Reshaping a nanobody against a Francisella DUF4440 protein

The target, a DUF4440 domain-containing protein from Francisella: MTFLSQTLLDLEKSLLSSKTRFDYKYMSEILTNDFREFGKSGKAYTKQDILQSLLSPIKINLEIINNSFKVNLLEEHIILVTYMTINKYNNQKHNRSSIWVGLNNKWKIKFHQGTTIEG

The starting binder, a nanobody: EVQLVESGGGTVQPGGSLRLSCEVSGTISGLNIFGWDRQAPGKQRELVATILSARFTNYADSVKGRFAISRDKDKNTVYLEMNNLKPEDTAVYYCDVLWRRRGTYEANESWGQGTQVTVSS

Here is the predicted structure of the unmutated complex.
């Protein structure tokens, strides 16, 4: 993995770290205004929903599985990443995808979806 | 495939300047993102600068205002202009690229062998 791919991986990891994930300034800046997430339960979340969740911080037990992180260059300022996570508490795995967009010389997340891997 | 060859390294005194070049050979079509990283002796490798386009560049805090990354698509060359060099800038500098083949979107990764920069009195 190049250090360029590591930058994108680190951005995804920041969303799985309790320190950064529940930091209002960080989350307000990294999400696009029209951000959408489809959660593993089928519930949809907006940027406002994500920012309101900061009032109730939780321990995040997710890790990205080694060698699962893939980068897809869609357009000049649009990147799709795909990866797998494992929940360290219950060993449940999820397939995940995110769309990152370049805005004002920064990468912001526009979309995230997690899908439970059953088995 | 894609090969990257860095050049322009050398020894300079503190406060000096160097321009690194990264010549790209092979076929790169479609989108690509270039970067420079560096590794000092006994240190972890760190990202220095990235360039997606003339208006989309990023720099490590330690080099902001002193280094400038640029690209000449006509010459297939990426540059790192390094000014006001300090002893802590001493490292091997590597050029790398994320690129895709025409007709696909999955990124491929390539990097060079590096070029030495030494800043000493």
């Amino acid at each position: 993995m190049t250090f360029l791919s590591q930058t994108l991986l680190d951005l995804e990891k920041s969303l799985l770290s309790s320190k950064t994930r529940f930091d209002y300034k960080y989350m307000s800046e990294i999400l696009t205004n029209d951000f959408r997430e489809f959660g593993k339960s089928g519930k949809a979340y907006t940027k406002q929903d994500i920012l309101q969740s900061l009032l109730s911080p939780i321990k995040i037990n997710l890790e990205i599985i080694n060698n699962s992180f893939k980068v897809n260059l869609l357009e000049e300022h649009i990147i799709l990443v795909t990866y797998m996570t494992i929940n360290k508490y219950n060993n449940q795995k999820h397939n995940r995808s995110s769309i990152w967009v370049g805005l004002n010389n920064k990468w912001k997340i526009k979309f995230h979806q997690g899908t439970t891997i059953e088995g | 495939e894609v090969q990257l060859v860095e050049s322009g390294g050398g020894t300079v005194q503190p406060g000096g300047s160097l321009r690194l070049s990264c010549e790209v050979s092979g076929t790169i079509s479609g989108l690509n993102i270039f970067g420079w990283d560096r590794q000092a002796p006994g240190k972890q490798r760190e990202l220095v600068a990235t360039i997606l386009s003339a208006r989309f560049t990023n720099y490590a805090d330690s080099v902001k205002g002193r280094f400038a990354i640029s690209r000449d698509k006509d010459k297939n060359t990426v540059y790192l202009e390094m000014n006001n060099l300090k002893p802590e800038d001493t490292a091997v500098y590597y050029c790398d690229v994320l690129w895709r083949r025409r007709g696909t979107y999955e990124a491929n990764e390539s990097w060079g062998q590096g070029t030495q920069v030494t800043v000493s009195s």

The site spans the target's N-terminal segment, including Phe3 and helical Leu4, a strand from Val71 to Glu75, the following loop at Glu76 and His77, and a patch around Asn105 and Trp107. The binder's CDR3 pairs with the strand, CDR1 sits at its acidic end, CDR2 reaches Trp107, and the framework covers Phe3. Numbering is sequential along each chain and follows no antibody scheme.

All structures and binding effects here are computed estimates that would need confirming by experiment. Each step makes substitutions in the incumbent, the best binder so far.

What happens to predicted affinity when Leu52Met and Leu98Met are introduced? It rises, and both are kept. In CDR2, Met52 meets the same target residues as leucine: Glu76, His77 and Trp107. In CDR3, Met98 stays on the target's Leu4 but trades Leu73 for Ser5 and Val71. Flexible, unbranched methionine may fit these surfaces more easily, though neither substitution can be credited alone.

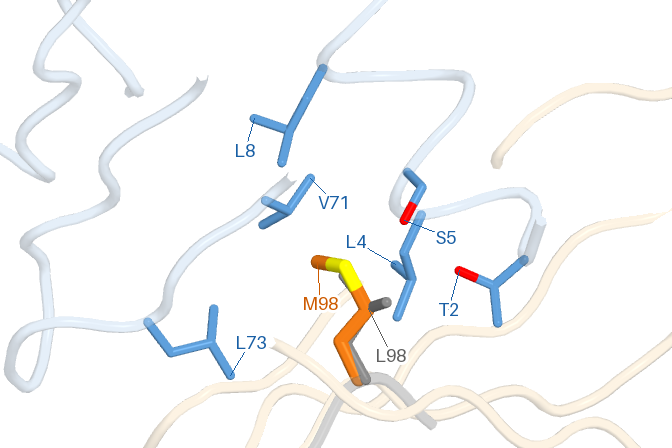
Leu98Met, with the old side chain gray, the new one orange, and target residues including Leu4, Ser5, Val71 and Leu73 blue. Dashes in these pictures mark polar contacts in a single prediction; the text counts only contacts that most of the models share.

Up, down or flat: how do Phe56Gln and Ala107Leu affect predicted binding? Far down, so the incumbent stays. Beforehand, CDR2's Phe56 rests against the target's His77, Gly102, Asn105 and Trp107, while CDR3's Ala107 pairs its backbone with the target's Val71. The variant cannot be placed reliably, so lost aromatic packing and crowding at the strand are only possible explanations.

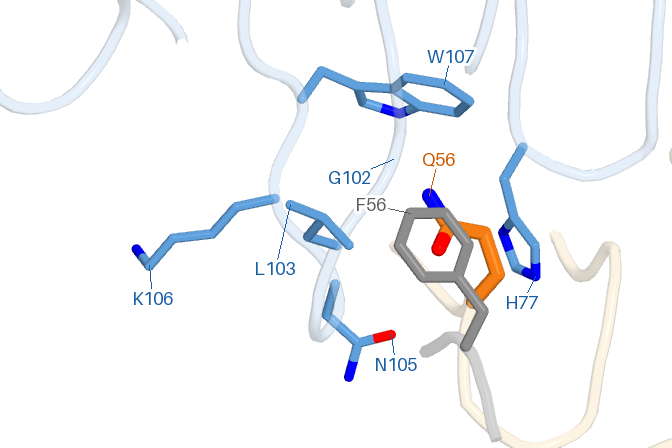
Phe56Gln beside the target's His77, Gly102, Asn105 and Trp107.

How would you evaluate the effect of Phe34Leu, Phe56Leu and Ser110Trp? Computed affinity decreases sharply, and none is kept. In the incumbent, CDR1's Phe34 only grazes the target's Leu4 and CDR3's Ser110 its Thr2, while the binder's Phe56 covers the Trp107 patch. The variant removes two rings and adds a bulky one, but without a dependable model of its complex the cause remains open.

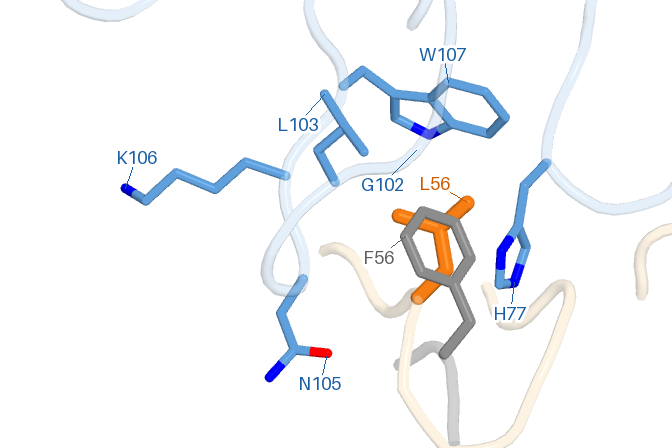
Phe56Leu near the target's His77, Gly102, Asn105 and Trp107.

Are Asn58Thr and Tyr105Thr deleterious to binding? No, they are predicted to be advantageous, and both join the incumbent. CDR2 position 58 only skims the target before and after. CDR3's Thr105 retains the backbone hydrogen bond to the target's Leu73 and the contact with Leu74, and adds packing and a hydrogen bond with Asn72. A short hydroxyl side chain plausibly suits this strand, although Thr58 may also contribute.

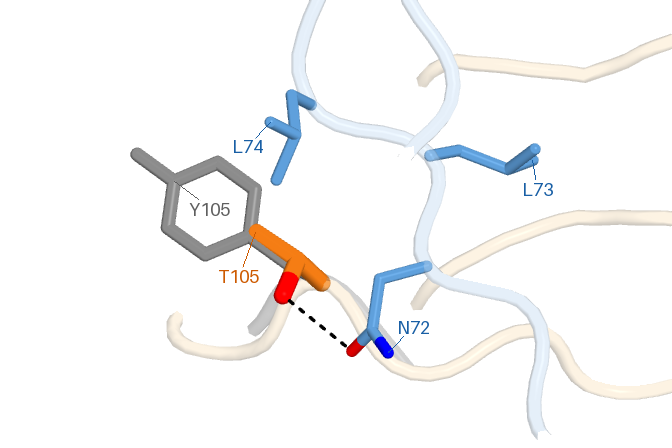
Tyr105Thr alongside the target's Asn72, Leu73 and Leu74.

What happens to modelled affinity with Ile33Trp and Asp96Asn? It falls, and both are discarded. In CDR1, tryptophan turns a marginal contact into packing against the target's Leu4, Leu8, Ile79 and Trp107. In CDR3, however, Asn96 loses aspartate's hydrogen bonds to the target backbone at Phe3 and Leu4. That loss may outweigh the extra burial, or the large ring may unsettle the fit.

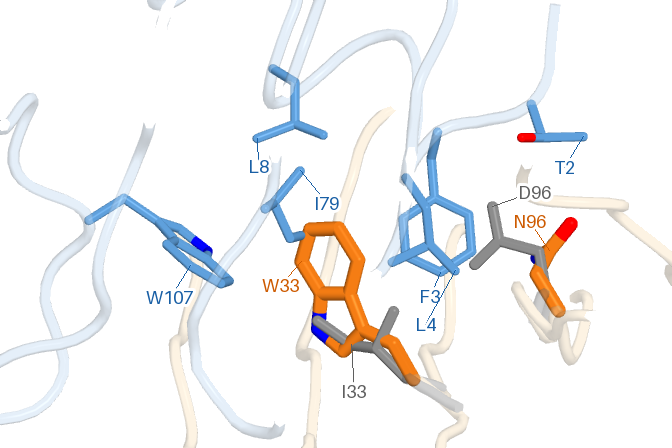
Ile33Trp and Asp96Asn with the target's Phe3, Leu4, Leu8, Ile79 and Trp107.

Does predicted binding go up, go down or stay flat with Leu31Tyr, Ile33Glu and Thr50Lys? It goes steeply down, leaving the incumbent in place. CDR1's Leu31 lies against the target's Leu73, Glu75 and Glu76, while the binder's Ile33 and Thr50 sit by the target's Leu4. Putting charges beside that hydrophobic residue could be costly, but no trustworthy bound arrangement emerges to support the idea.

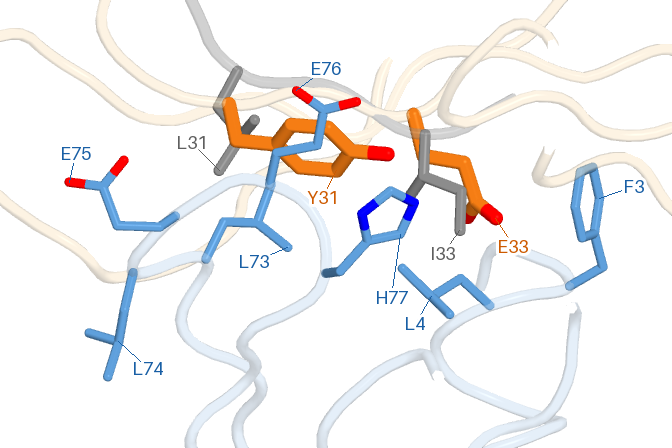
Leu31Tyr and Ile33Glu near the target's Leu4, Leu73, Glu75 and Glu76.

What is your assessment of Asn32Asp and Phe34Gly in CDR1? Predicted affinity decreases greatly, and neither is retained. Asp32 makes firmer contact with the target's Leu73, but Gly34 loses a faint touch on Leu4, and the binder's Leu31 comes away from the target's Leu73, Glu75 and Glu76. Replacing a ring with glycine may remove support for the loop.

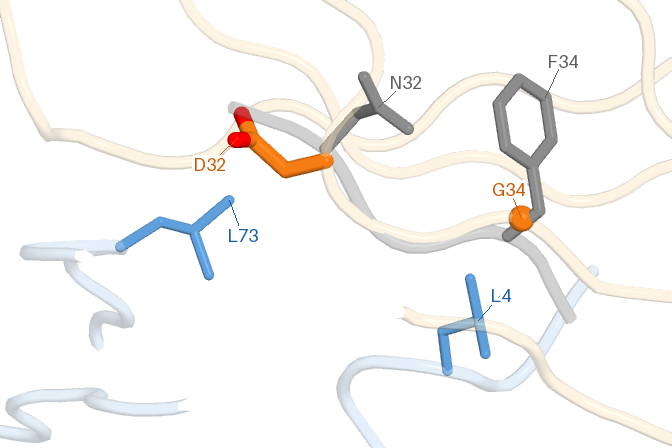
Asn32Asp and Phe34Gly with the target's Leu4 and Leu73.

Is the combination of Leu31Lys, Asn32Arg and Ser53Arg deleterious? No, it improves predicted binding and becomes the incumbent. Lys31 preserves leucine's packing and adds a salt bridge to the target's Glu75. CDR2's Arg53 replaces a hydrogen bond to the target's Glu76 with a salt bridge, while Arg32 sits loosely nearby. Positive charge appears to complement this acidic patch, even as some binder contacts with the target's Phe3 and Leu4 lapse.

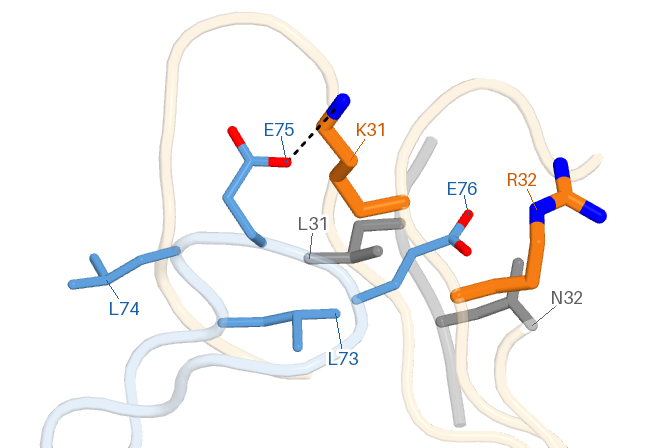
Leu31Lys and Asn32Arg beside the target's Leu73, Glu75 and Glu76.

What happens to computed affinity when Thr57Asn enters CDR2? It holds about steady, so threonine stays. Thr57 forms hydrogen bonds with the target's Asn105, whereas Asn57 merely brushes it. Those bonds seem to bring little net benefit, perhaps because water can satisfy the same groups.

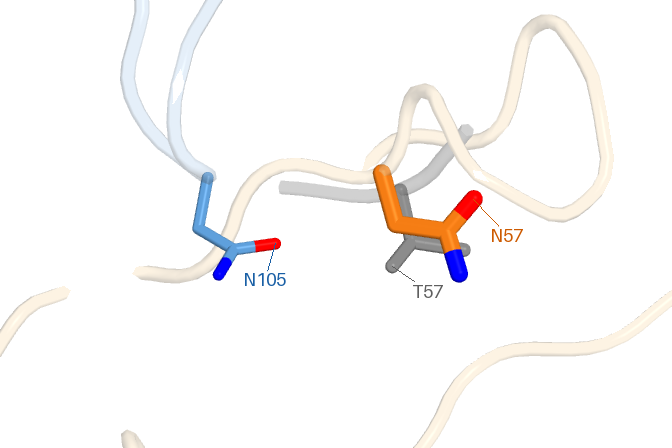
Thr57Asn next to the target's Asn105.

Up, down or flat: where does Phe34Tyr take predicted binding? Essentially flat, and the incumbent stands. Either ring at this CDR1 position makes only glancing contact with the target's Phe3. The added hydroxyl finds no target partner, and tyrosine presumably preserves any support the ring gives the loop.

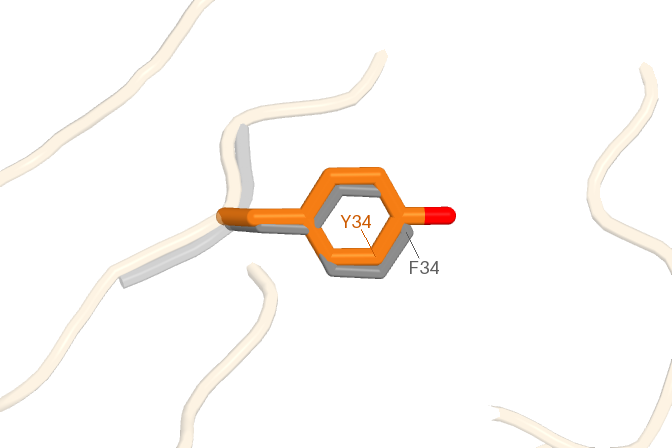
Phe34Tyr, with no target residue close enough to be drawn.

How would you judge the effect of Ala54Asp? It has no discernible effect on predicted affinity and is not adopted. Neither side chain at this CDR2 position holds a contact with the target. Neighboring Arg53 loses its salt bridge to the target's Glu76, which suggests that this particular bridge is dispensable.

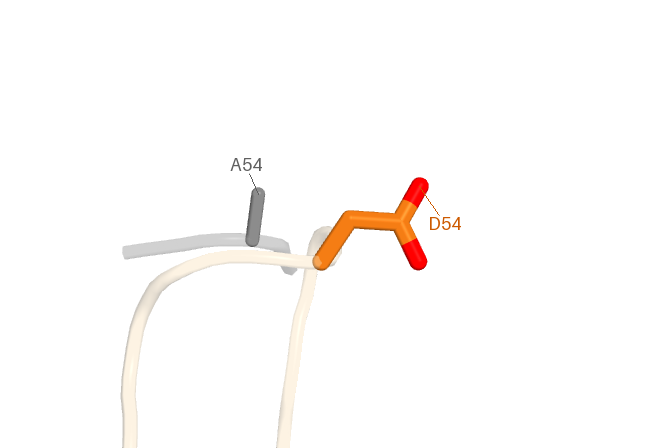
Ala54Asp, with no target residue near enough to appear.

Are Thr50Gln, Tyr59Phe and Thr105Gly deleterious to predicted binding? Yes, severely, and all are dropped. In CDR2, Gln50 shifts from the target's Phe3 to Leu4 and gains a hydrogen bond to Trp107, while Phe59 loses tyrosine's backbone pairing with the target's Asn105. The binder's Gly105 gives up threonine's hold on the target's Asn72, Leu73 and Leu74. Glycine's flexibility may loosen the strand pairing, though its effect is not isolated.

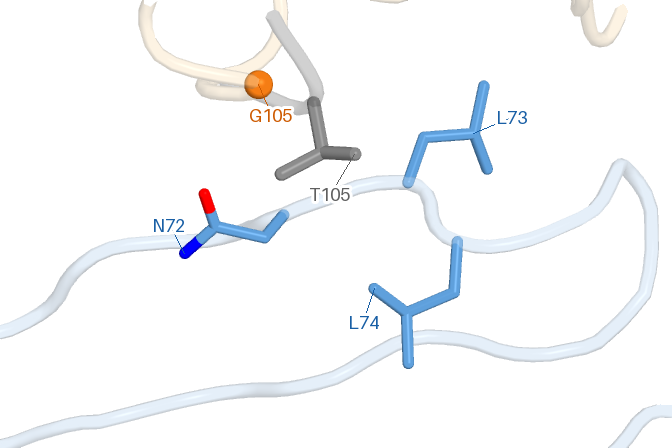
Thr105Gly alongside the target's Asn72, Leu73 and Leu74.

What happens to expected affinity when Lys31Leu and Arg32Asn restore the starting CDR1? It falls a long way, so the incumbent remains. Leu31 still touches the target's Glu75 and Glu76 but cannot form a salt bridge, and Asn32 has no lasting contact. The binder's Ile33 also leaves the target's Leu73 and Glu76. Since Arg53 is unchanged, the basic CDR1 pair evidently matters in its own right.

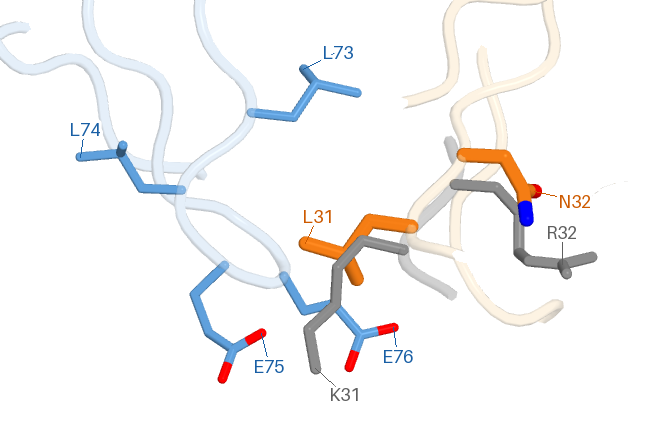
Lys31Leu and Arg32Asn beside the target's Leu73, Glu75 and Glu76.

Is modelled binding up, down or flat when Phe34Tyr and Thr57Asn come together? About flat, and neither is carried forward. Tyr34 remains at the fringe of the target's Phe3, and Asn57 keeps the backbone hydrogen bond to the target's Asn105 while losing threonine's side-chain bond. The pair behaves much as each does alone.

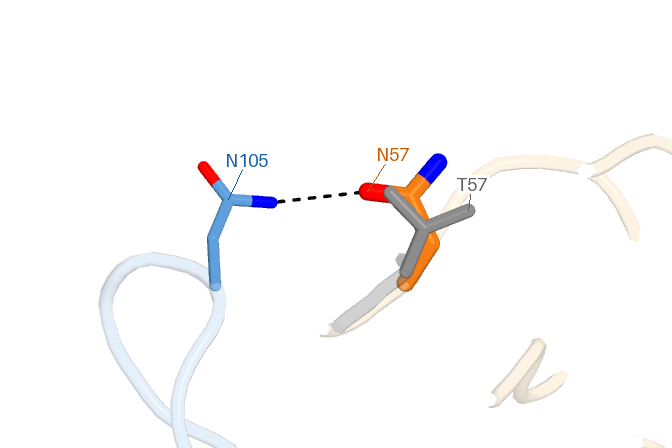
Thr57Asn near the target's Asn105.

How would you evaluate Gly30Ala with Arg32Thr? Predicted affinity decreases, and the incumbent holds. Both CDR1 positions touch the target only lightly before and after, yet Lys31 between them loses its packing against the target's Leu73 and Glu76. Less backbone freedom, less positive charge, or both could be responsible.

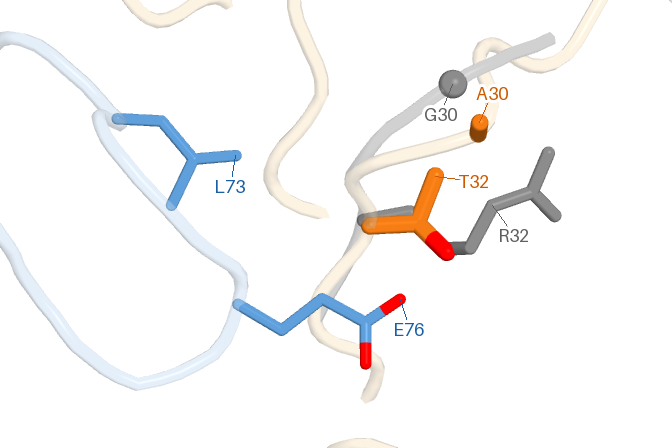
Gly30Ala and Arg32Thr with the target's Leu73 and Glu76.

Do Ile33Val, Arg53Ser and Asp96Gln harm binding? Yes, they are predicted to be deleterious and are set aside. The smaller Val33 keeps the target's Leu4 and Glu76 but no longer reaches Leu73 or Trp107. Ser53 loses the salt bridge to the target's Glu76, while Gln96 adds a hydrogen bond to the backbone of its Phe3. Because that bridge seemed dispensable earlier, thinner hydrophobic packing is a reasonable but unproven explanation.

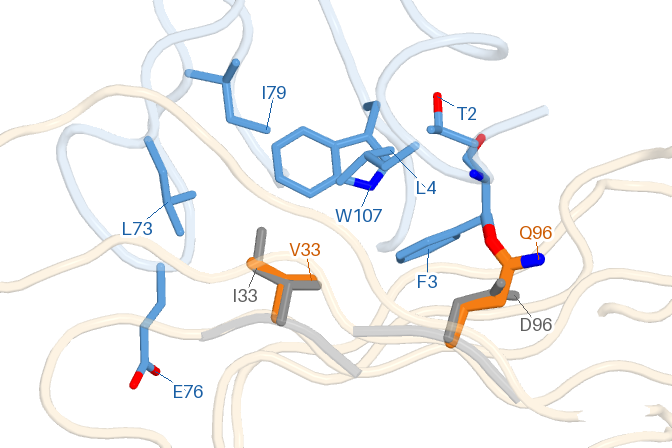
Ile33Val and Asp96Gln near the target's Phe3, Leu4, Leu73, Glu76 and Trp107.

What happens to predicted affinity when Glu106Leu is introduced into CDR3? It holds roughly steady, and glutamate stays. Both residues bond to the target's Asn72 through their backbone, which probably explains why exchanging a charged side chain for a hydrophobic one matters so little.

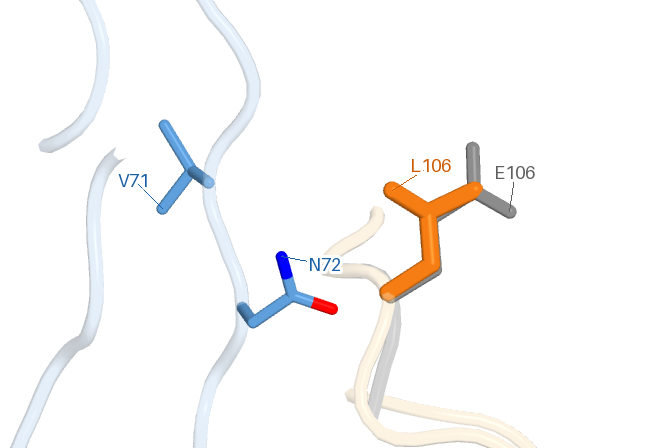
Glu106Leu beside the target's Val71 and Asn72.

Up, down or flat: how does Phe56Ser affect predicted binding? Up, and the variant becomes the incumbent. Although Phe56 lies against the target in earlier designs, by this step it has no persistent contact, and serine makes none either. The contacts at this CDR2 position do not explain the gain.

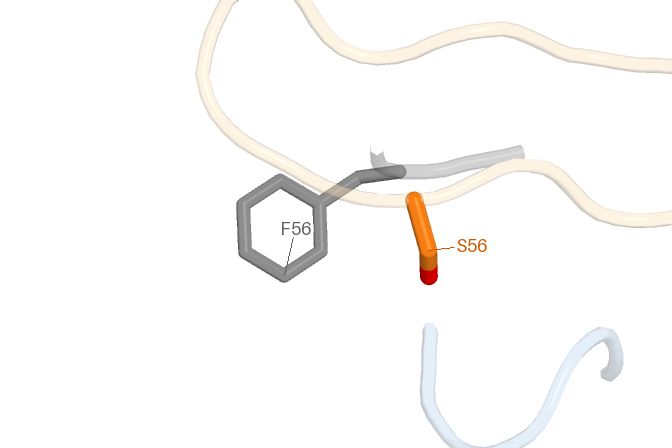
Phe56Ser, with no target residue within drawing range.

This incumbent is the best design overall, with a confidently modelled interface and far better predicted binding than the start. It carries Leu31Lys, Asn32Arg, Leu52Met, Ser53Arg, Phe56Ser, Asn58Thr, Leu98Met and Tyr105Thr.

Its sequence: EVQLVESGGGTVQPGGSLRLSCEVSGTISGKRIFGWDRQAPGKQRELVATIMRARSTTYADSVKGRFAISRDKDKNTVYLEMNNLKPEDTAVYYCDVMWRRRGTTEANESWGQGTQVTVSS

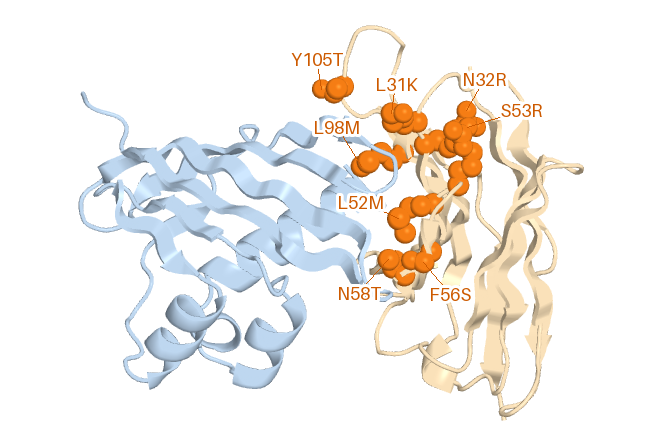
The whole final complex, with the target pale blue, the binder pale orange, and side chains that differ from the start as orange spheres.

The predictions favor a binder that brings positive charge to the target's Glu75 and Glu76. The clearest evidence is for the binder's Lys31 and Arg32 as a pair, with lysine supplying both packing and a salt bridge. They also favor a CDR3 that lies along the target strand from Val71 to Leu74, held by the binder's Arg100, a small hydroxyl side chain at 105, and backbone bonds from positions 105 to 107.

Over the target's hydrophobic Phe3, Leu4, Leu73 and Trp107, the favored binder places medium-sized nonpolar side chains: Ile33, Leu47, Met52 and Met98. Polar contacts border them, with binder positions 57 to 59 bonding to the target's Asn105 and Trp107, Asp61 pairing with its Lys106, and Glu109 bonding to its Leu4 and Ser5. In this setting serine is preferred to phenylalanine at binder position 56, while Tyr34, Asp54, Asn57 and Leu106 are tolerated without benefit.

The predictions argue most directly against removing the basic CDR1 pair. They also disfavor binders with glycine at 34 or 105, charges at 33 and 50, or a resized residue 33 alongside an amide in place of Asp96, although each of those warnings comes from substitutions made in combination.